User: How can a nanobody grip a site that mixes exposed hydrophobic side chains with polar helix and loop surfaces? The target is lithostathine-1-beta-like from Saccostrea cucullata.

Target: MQTKLLFSIGIVFGLSTLTNSKKVCEAGWVPYGDYCYYFSKAIRTFNDAVPSCYGVSAVLVEPNTIAEERWMLLQSVVRGIKNIWIGVTDLLENHTFVYISNGNNVQEAYNNWDKGQPDPGNTEHCVALADEYKGWHDYSCGQKFHFVCKKPKN

Starting nanobody: QVQLQESGGGLVQAGGSLRLSCAASGSISGIVMYDWDRQAPGKQRELVATIWGSGKTNYADSVKGRFTISRDNAKNTVYLQMNSLKPEDTAVYYCNALQIRRGLGLVRYWGQGTQVTVSS

The predicted pose of the binder on its target:
């Protein structure tokens, strides 16, 4: 592969290694770890927040660690945001909370339910991260909260 | 409303392959997963494969290793690649999608079905 085409391929390969620049986030998105986060300006219901994130090639955030969650809370507080929809719901099967992006049961994964949560009632099917509790509470899906979209760094 | 259009069914000999397609159209925002189900004559409909918005897949044990579900987001199309087909795979295959909708909660949409017949 040392022909002119291989030289072009080698240049592209070498340019790939030379231009293998650090992955960054687009304007308006905040980097943390390997991901980019968008903290919404608008408030929306859960059912509107989910497709809003899909519309920007992201997902409604599903926190994976306490460190990520605390960072998200700090970012929200400095923006005046008290409640953030997260991608957790029992709409698919009542009393079984899952990450909406993959259907995984949150009891078998990272969760940060506030003490006594989720509420055992049948009217609160969506989950928000609330600064007041430093954790997860279920709420009526029709409430309007800010939301956070998450996507991998490009 | 979401409309689902299946294609790619037909007659194939045992050991052969088929690729089913499911094209989604209409108000497709908010679809959180797609399933392929199948129903053989005289049997209950069974789940075959699932693909979630994240790309996570799940398979029935009877097809694991032989069938692959995938999606092309640019074409809003979900595929079921069926390899090493057996006569017991003979069924009508249905595409379906689960959508989270404003004001309605979760709504499931079904395609019309496509026949797959595997001859011995």
């Amino acid at each position: 592969m040392q022909t002119k085409l291989l030289f072009s391929i080698g240049i592209v390969f070498g340019l790939s290694t030379l231009t293998n620049s650090k992955k960054v986030c687009e304007a308006g998105w905040v980097p943390y770890g390997d991901y980019c986060y968008y903290f919404s300006k608008a408030i929306r219901t859960f059912n509107d927040a989910v497709p809003s994130c899909y519309g920007v090639s992201a997902v409604l955030v599903e926190p994976n660690t306490i460190a990520e969650e605390r960072w998200m809370l700090l970012q929200s507080v400095v923006r005046g945001i008290k409640n953030i929809w997260i991608g957790v719901t029992d709409l698919l099967e009542n009393h079984t909370f899952v990450y909406i992006s993959n259907g995984n049961n949150v009891q078998e994964a990272y969760n940060n339910w506030d003490k006594g949560q989720p509420d055992p009632g049948n009217t609160e099917h969506c989950v928000a991260l609330a600064d007041e509790y430093k954790g997860w509470h279920d709420y009526s899906c029709g409430q309007k909260f800010h939301f956070v979209c998450k996507k991998p760094k490009n | 409303q979401v409309q689902l259009q299946e294609s790619g069914g037909g007659l194939v000999q045992a050991g052969g392959s088929l690729r089913l397609s499911c094209a989604a159209s209409g108000s497709i925002s908010g679809i959180v997963m797609y399933d392929w189900d199948r129903q053989a004559p005289g049997k209950q409909r069974e789940l075959v494969a699932t693909i979630w918005g994240s790309g996570k897949t799940n398979y029935a044990d009877s097809v694991k290793g032989r069938f692959t579900i995938s999606r092309d987001n640019a074409k809003n199309t979900v595929y079921l690649q069926m390899n090493s087909l057996k006569p017991e795979d003979t069924a009508v295959y249905y595409c379906n999608a689960l959508q989270i909708r404003r004001g309605l909660g979760l709504v499931r949409y079904w395609g019309q079905g496509t026949q797959v017949t595997v001859s011995s």

Model: It has to cover the greasy parts while satisfying nearby hydrogen-bonding groups. All structures and outcomes here are computed, with no binder made or measured. Numbering is sequential along each chain, and each mutant is compared with the reference, the best design so far.

User: What about glycine in place of Ser29, glutamine in place of Trp52 and tyrosine in place of Ser54?

Model: This is predicted to be severely damaging. No reliable pose emerges. Trp52 lies against target Leu92 and the Ser101–Gly103 loop, and Ser54 hydrogen-bonds to target Ser101. Disturbing both may be costly, but the changes cannot be separated.

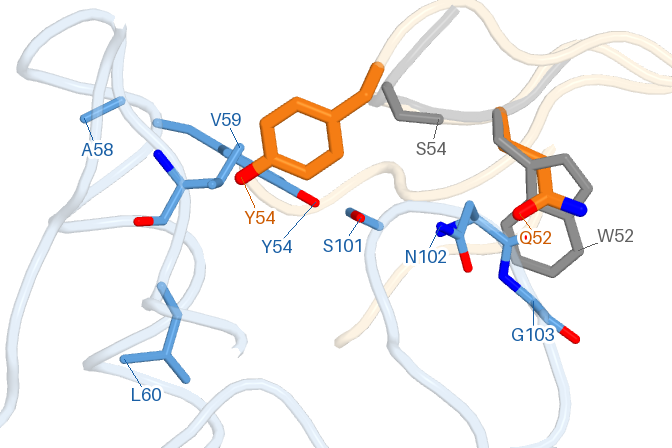
Gln52 and Tyr54 overlaid on the reference pose near target Ser101–Gly103, with old side chains gray, new ones orange and target residues blue. Each close-up shows one of several predicted models, with close polar atoms joined by dashes; a bond that most other predictions lack is treated as absent in the text.

User: Tryptophan in place of Ile31, leucine in place of Gly53 and asparagine in place of Ser54?

Model: A weaker binder is expected, with an uncertain pose. Ile31 and Gly53 only graze the target, whereas Ser54 bonds to its backbone; any of the changes could be responsible.

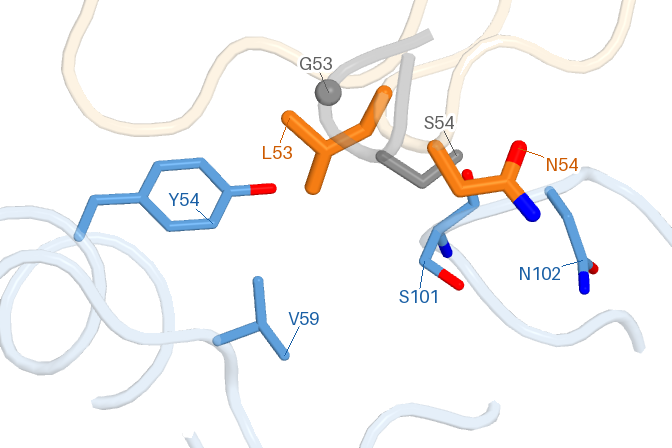
Leu53 and Asn54 with target Tyr54, Val59, Ser101 and Asn102.

User: Arginine in place of Lys56?

Model: That is predicted to destabilize the complex. Lysine hydrogen-bonds to target Asn104 and the Asn102 backbone. Arginine keeps the charge, but lacks a dependable pose to explain the loss.

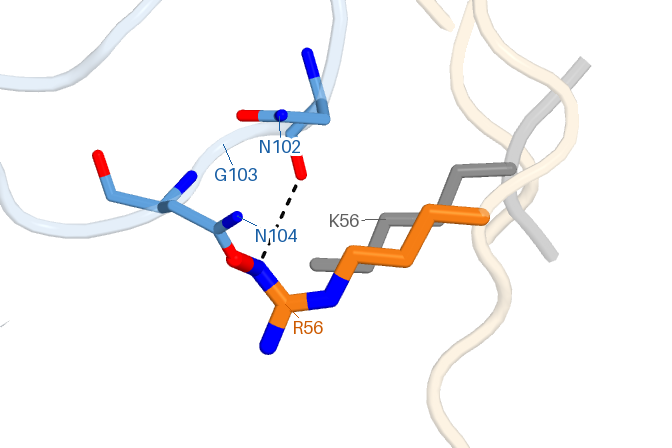
Arginine in place of Lys56, with target Asn102–Asn104.

User: Proline in place of Ser29, serine in place of Gly53 and glycine in place of Ser54?

Model: The combination is predicted to be highly advantageous and becomes the reference. Pro29 rests on target Pro51, which serine only brushed. Ser53 gains a hydrogen bond to target Tyr54, and Gly54 retains the backbone bond to target Ser101. In CDR3, Arg102 now reaches target Pro51 and Ser52. No single change can claim the gain.

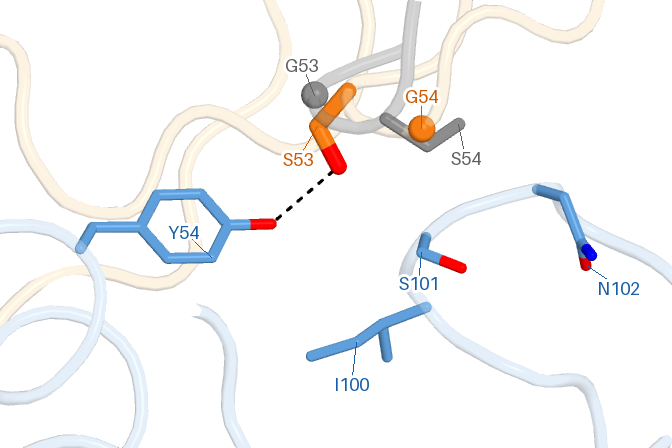
Ser53 and Gly54 with target Tyr54 and Ile100–Asn102.

User: Tyrosine in place of Gly54, serine in place of Leu104 and alanine in place of Gly105?

Model: Expect a much weaker binder, without a convincing pose. Both glycines make backbone hydrogen bonds, Gly54 to target Ser101 and Gly105 to target Asn47, which added side chains might disturb.

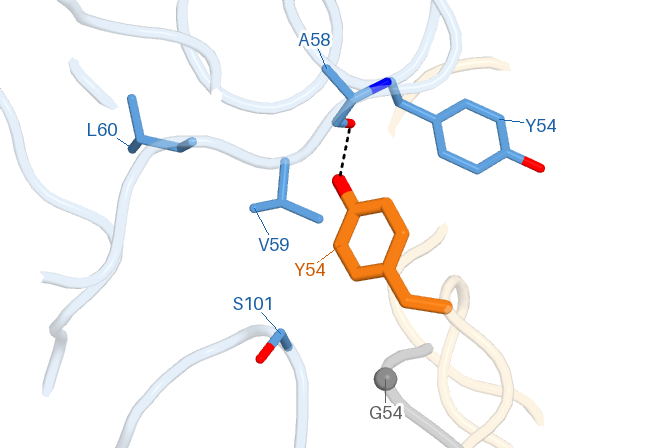
Tyrosine in place of Gly54, with target Tyr54, Ala58–Leu60 and Ser101.

User: And arginine in place of Lys56 on this reference?

Model: It is again predicted to be damaging. Arginine keeps lysine's contacts with target Asn102 and Asn104 and even adds a bond to the Asn102 backbone, so the contacts do not explain the result.

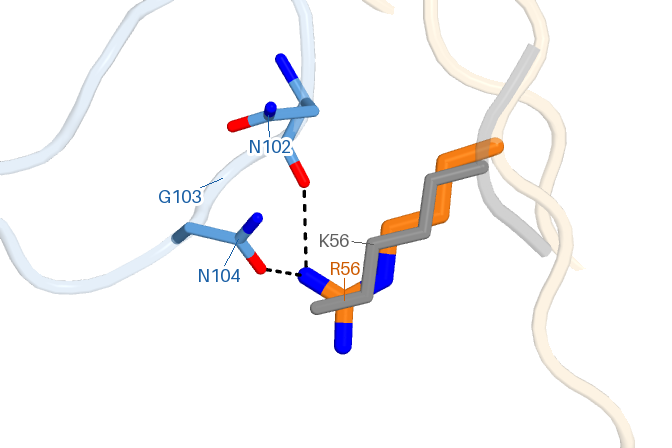
Arginine in place of Lys56, beside target Asn102–Asn104.

User: Tyrosine in place of the binder's Gly103?

Model: This is predicted to destabilize the complex greatly. Glycine skims target Asn47 and Asp48; tyrosine finds no lasting contact, and neighboring Arg102 loses target Pro51 and Ser52. The loop may need glycine's flexibility.

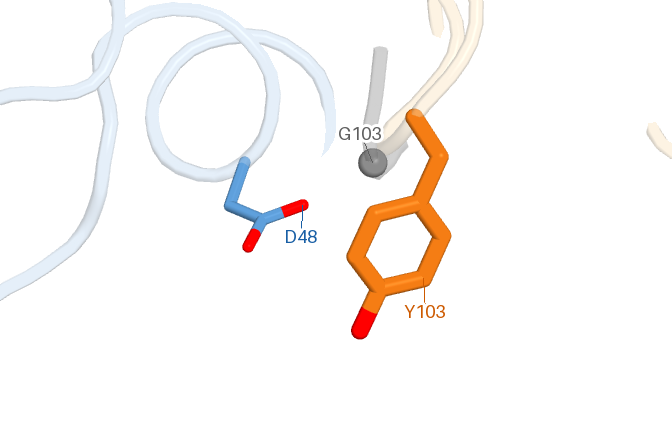
Tyrosine in place of binder Gly103, with target Asp48.

User: Serine in place of Gly54?

Model: It is predicted to be tolerated, with essentially no difference, so the reference stands. The backbone bond to target Ser101 persists, and serine adds another bond to that residue without evident benefit. The earlier gain therefore probably owes more to Pro29 or Ser53 than to Gly54.

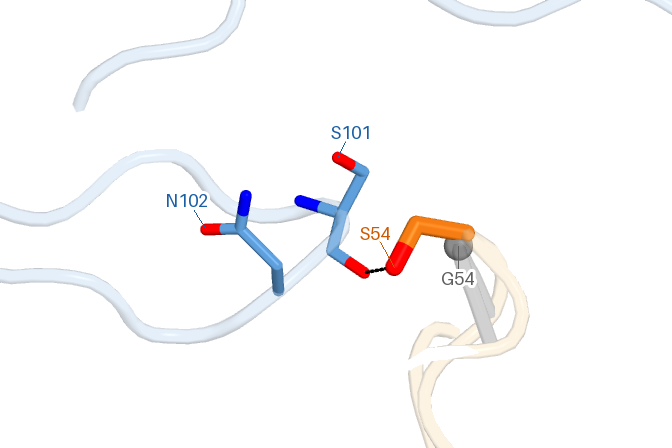
Serine in place of Gly54, with target Ser101 and Asn102.

User: Phenylalanine in place of Gly30, histidine in place of Trp52 and leucine in place of Arg101?

Model: This mutant is expected to be a weaker binder. It docks differently: Phe30 lands on target Leu91 and Leu92, His52 meets target Pro51 instead of tryptophan's loop patch, and Leu101 makes only glancing contact. Losing the broad indole ring may contribute.

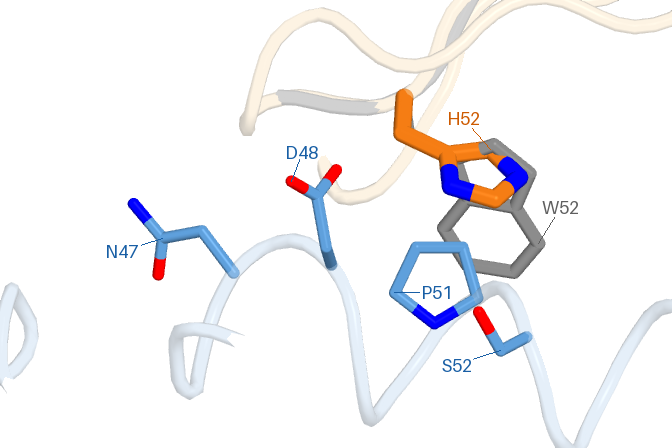
Histidine in place of Trp52, with the old binder overlaid on the new pose near target Asn47, Asp48, Pro51 and Ser52.

User: Valine in place of Ile31, glutamate in place of Gly54 and glutamate in place of Gly103?

Model: Together they are predicted to be very damaging. No trustworthy pose remains. Glutamate could crowd the backbone pairing with target Ser101 or, at binder position 103, repel target Asp48, though neither effect is isolated.

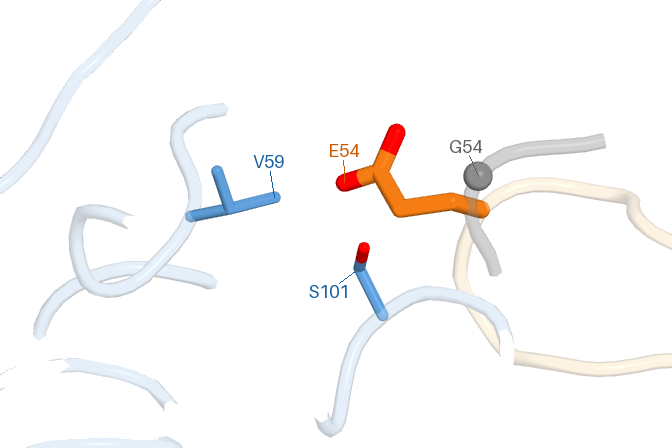
Glutamate in place of Gly54, with target Val59 and Ser101.

User: Leucine in place of Gly30 and tyrosine in place of Arg102?

Model: The pair is predicted to destabilize the complex sharply, leaving its pose unresolved. Despite the like charge of nearby target Arg44, Arg102 touches target Pro51 and bonds to Ser52. Losing that, or adding bulk where Gly30 faces the helix, could be responsible.

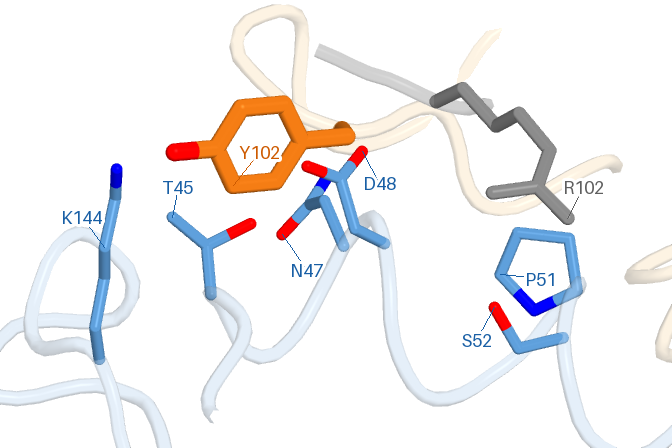
Tyrosine in place of Arg102, overlaid on the reference pose near target Asn47, Asp48, Pro51 and Ser52.

User: Serine in place of Gly105?

Model: Weaker binding is expected. The backbone bond to target Asn47 disappears, as do Arg102's bond to target Ser52 and the contact between binder Ile100 and target Ile100. Even a small side chain seems to reshape CDR3.

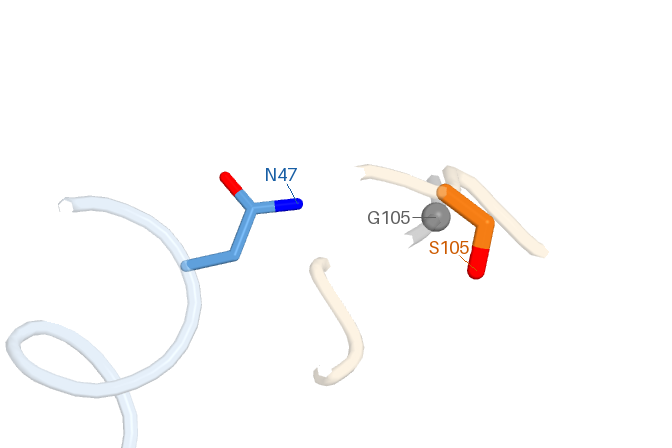
Serine in place of Gly105, with target Asn47.

User: Phenylalanine in place of the binder's Ile100?

Model: This is predicted to stabilize the complex and is carried forward. The ring keeps isoleucine's contacts with target Asn47, Val50 and Ile100 and adds Phe46 and Leu91, apparently filling this largely hydrophobic patch better. Binder Val32 and Trp52 also gain contact with target Ile100.

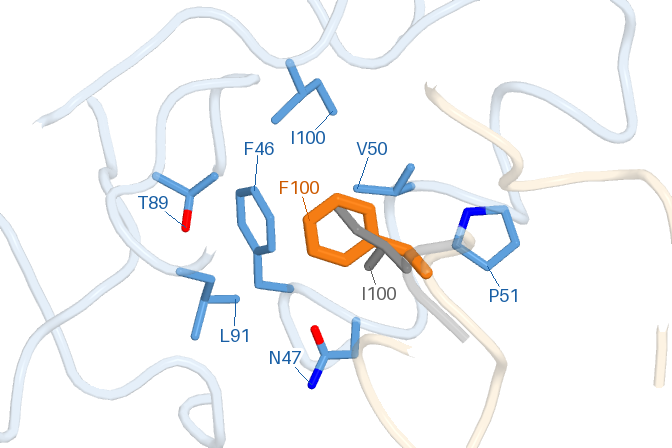
Phenylalanine in place of binder Ile100, among target Phe46, Asn47, Val50, Leu91 and Ile100.

User: Valine in place of Gly30?

Model: A far weaker binder is expected. Valine presses on target Pro51 and Tyr54, which glycine only grazes, but Pro29 loses target Tyr54 and Gly55, and Val32 loses target Ile100. The added bulk seems to displace its CDR1 neighbors.

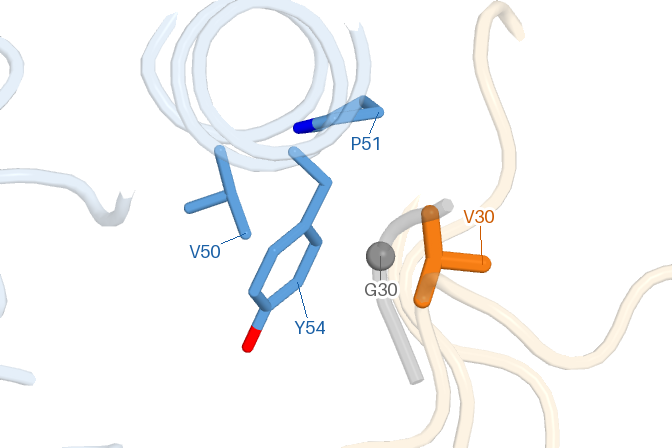
Valine in place of Gly30, with target Val50, Pro51 and Tyr54.

User: Tyrosine in place of Ser53 and serine in place of Gly54?

Model: They are predicted to be advantageous and become the reference. Tyr53 gives up serine's hydrogen bond to target Tyr54 but packs against that residue and Val59. Ser54 keeps the backbone pairing with target Ser101 and touches Asn102. Since Ser54 alone was neutral earlier, the aromatic ring is the likelier source of the gain.

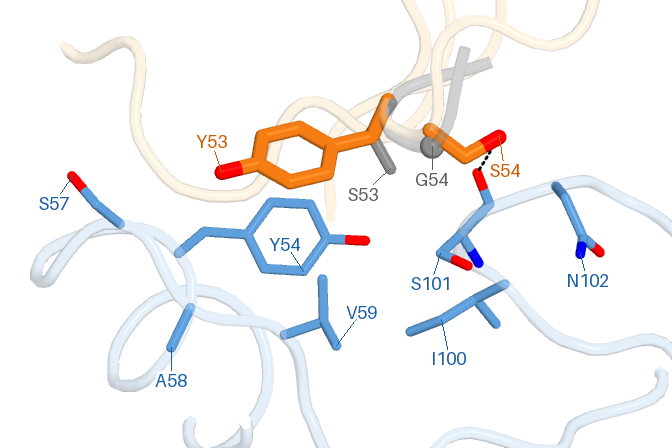
Tyr53 and Ser54 with target Tyr54, Val59 and Ile100–Asn102.

User: Which design is best overall?

Model: That one, carrying Pro29, Tyr53 and Phe100, with Ser54 restored. It has a confidently modelled interface and is expected to be a much stronger binder than the start.

Final nanobody: QVQLQESGGGLVQAGGSLRLSCAASGSIPGIVMYDWDRQAPGKQRELVATIWYSGKTNYADSVKGRFTISRDNAKNTVYLQMNSLKPEDTAVYYCNALQFRRGLGLVRYWGQGTQVTVSS

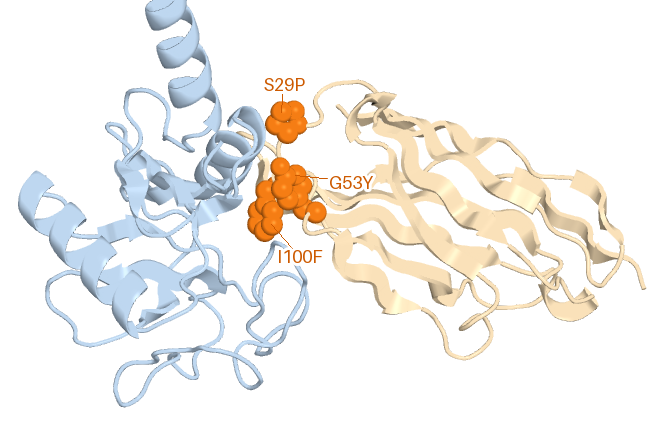
The final complex, with the target pale blue, the binder pale orange and side chains that differ from the start as orange spheres.

User: What does this target want from a binder?

Model: The predictions favor aromatic rings on its hydrophobic patches: binder Phe100 against target Phe46, Val50, Leu91 and Ile100, and probably binder Tyr53 against target Tyr54 and Val59. The best design also sets Pro29 on the helix and keeps Trp52, Leu98 and Leu106 around target Leu92, though their individual contributions are untested.

Along the target's Ser101–Asn104 loop, they favor serine or glycine at binder position 54 and lysine over arginine at 56. Binder Arg102 supplies a hydrogen bond to target Ser52. They disfavor replacing binder Gly30, Gly103 or Gly105, where the side chains tried singly each cost neighboring residues their contacts.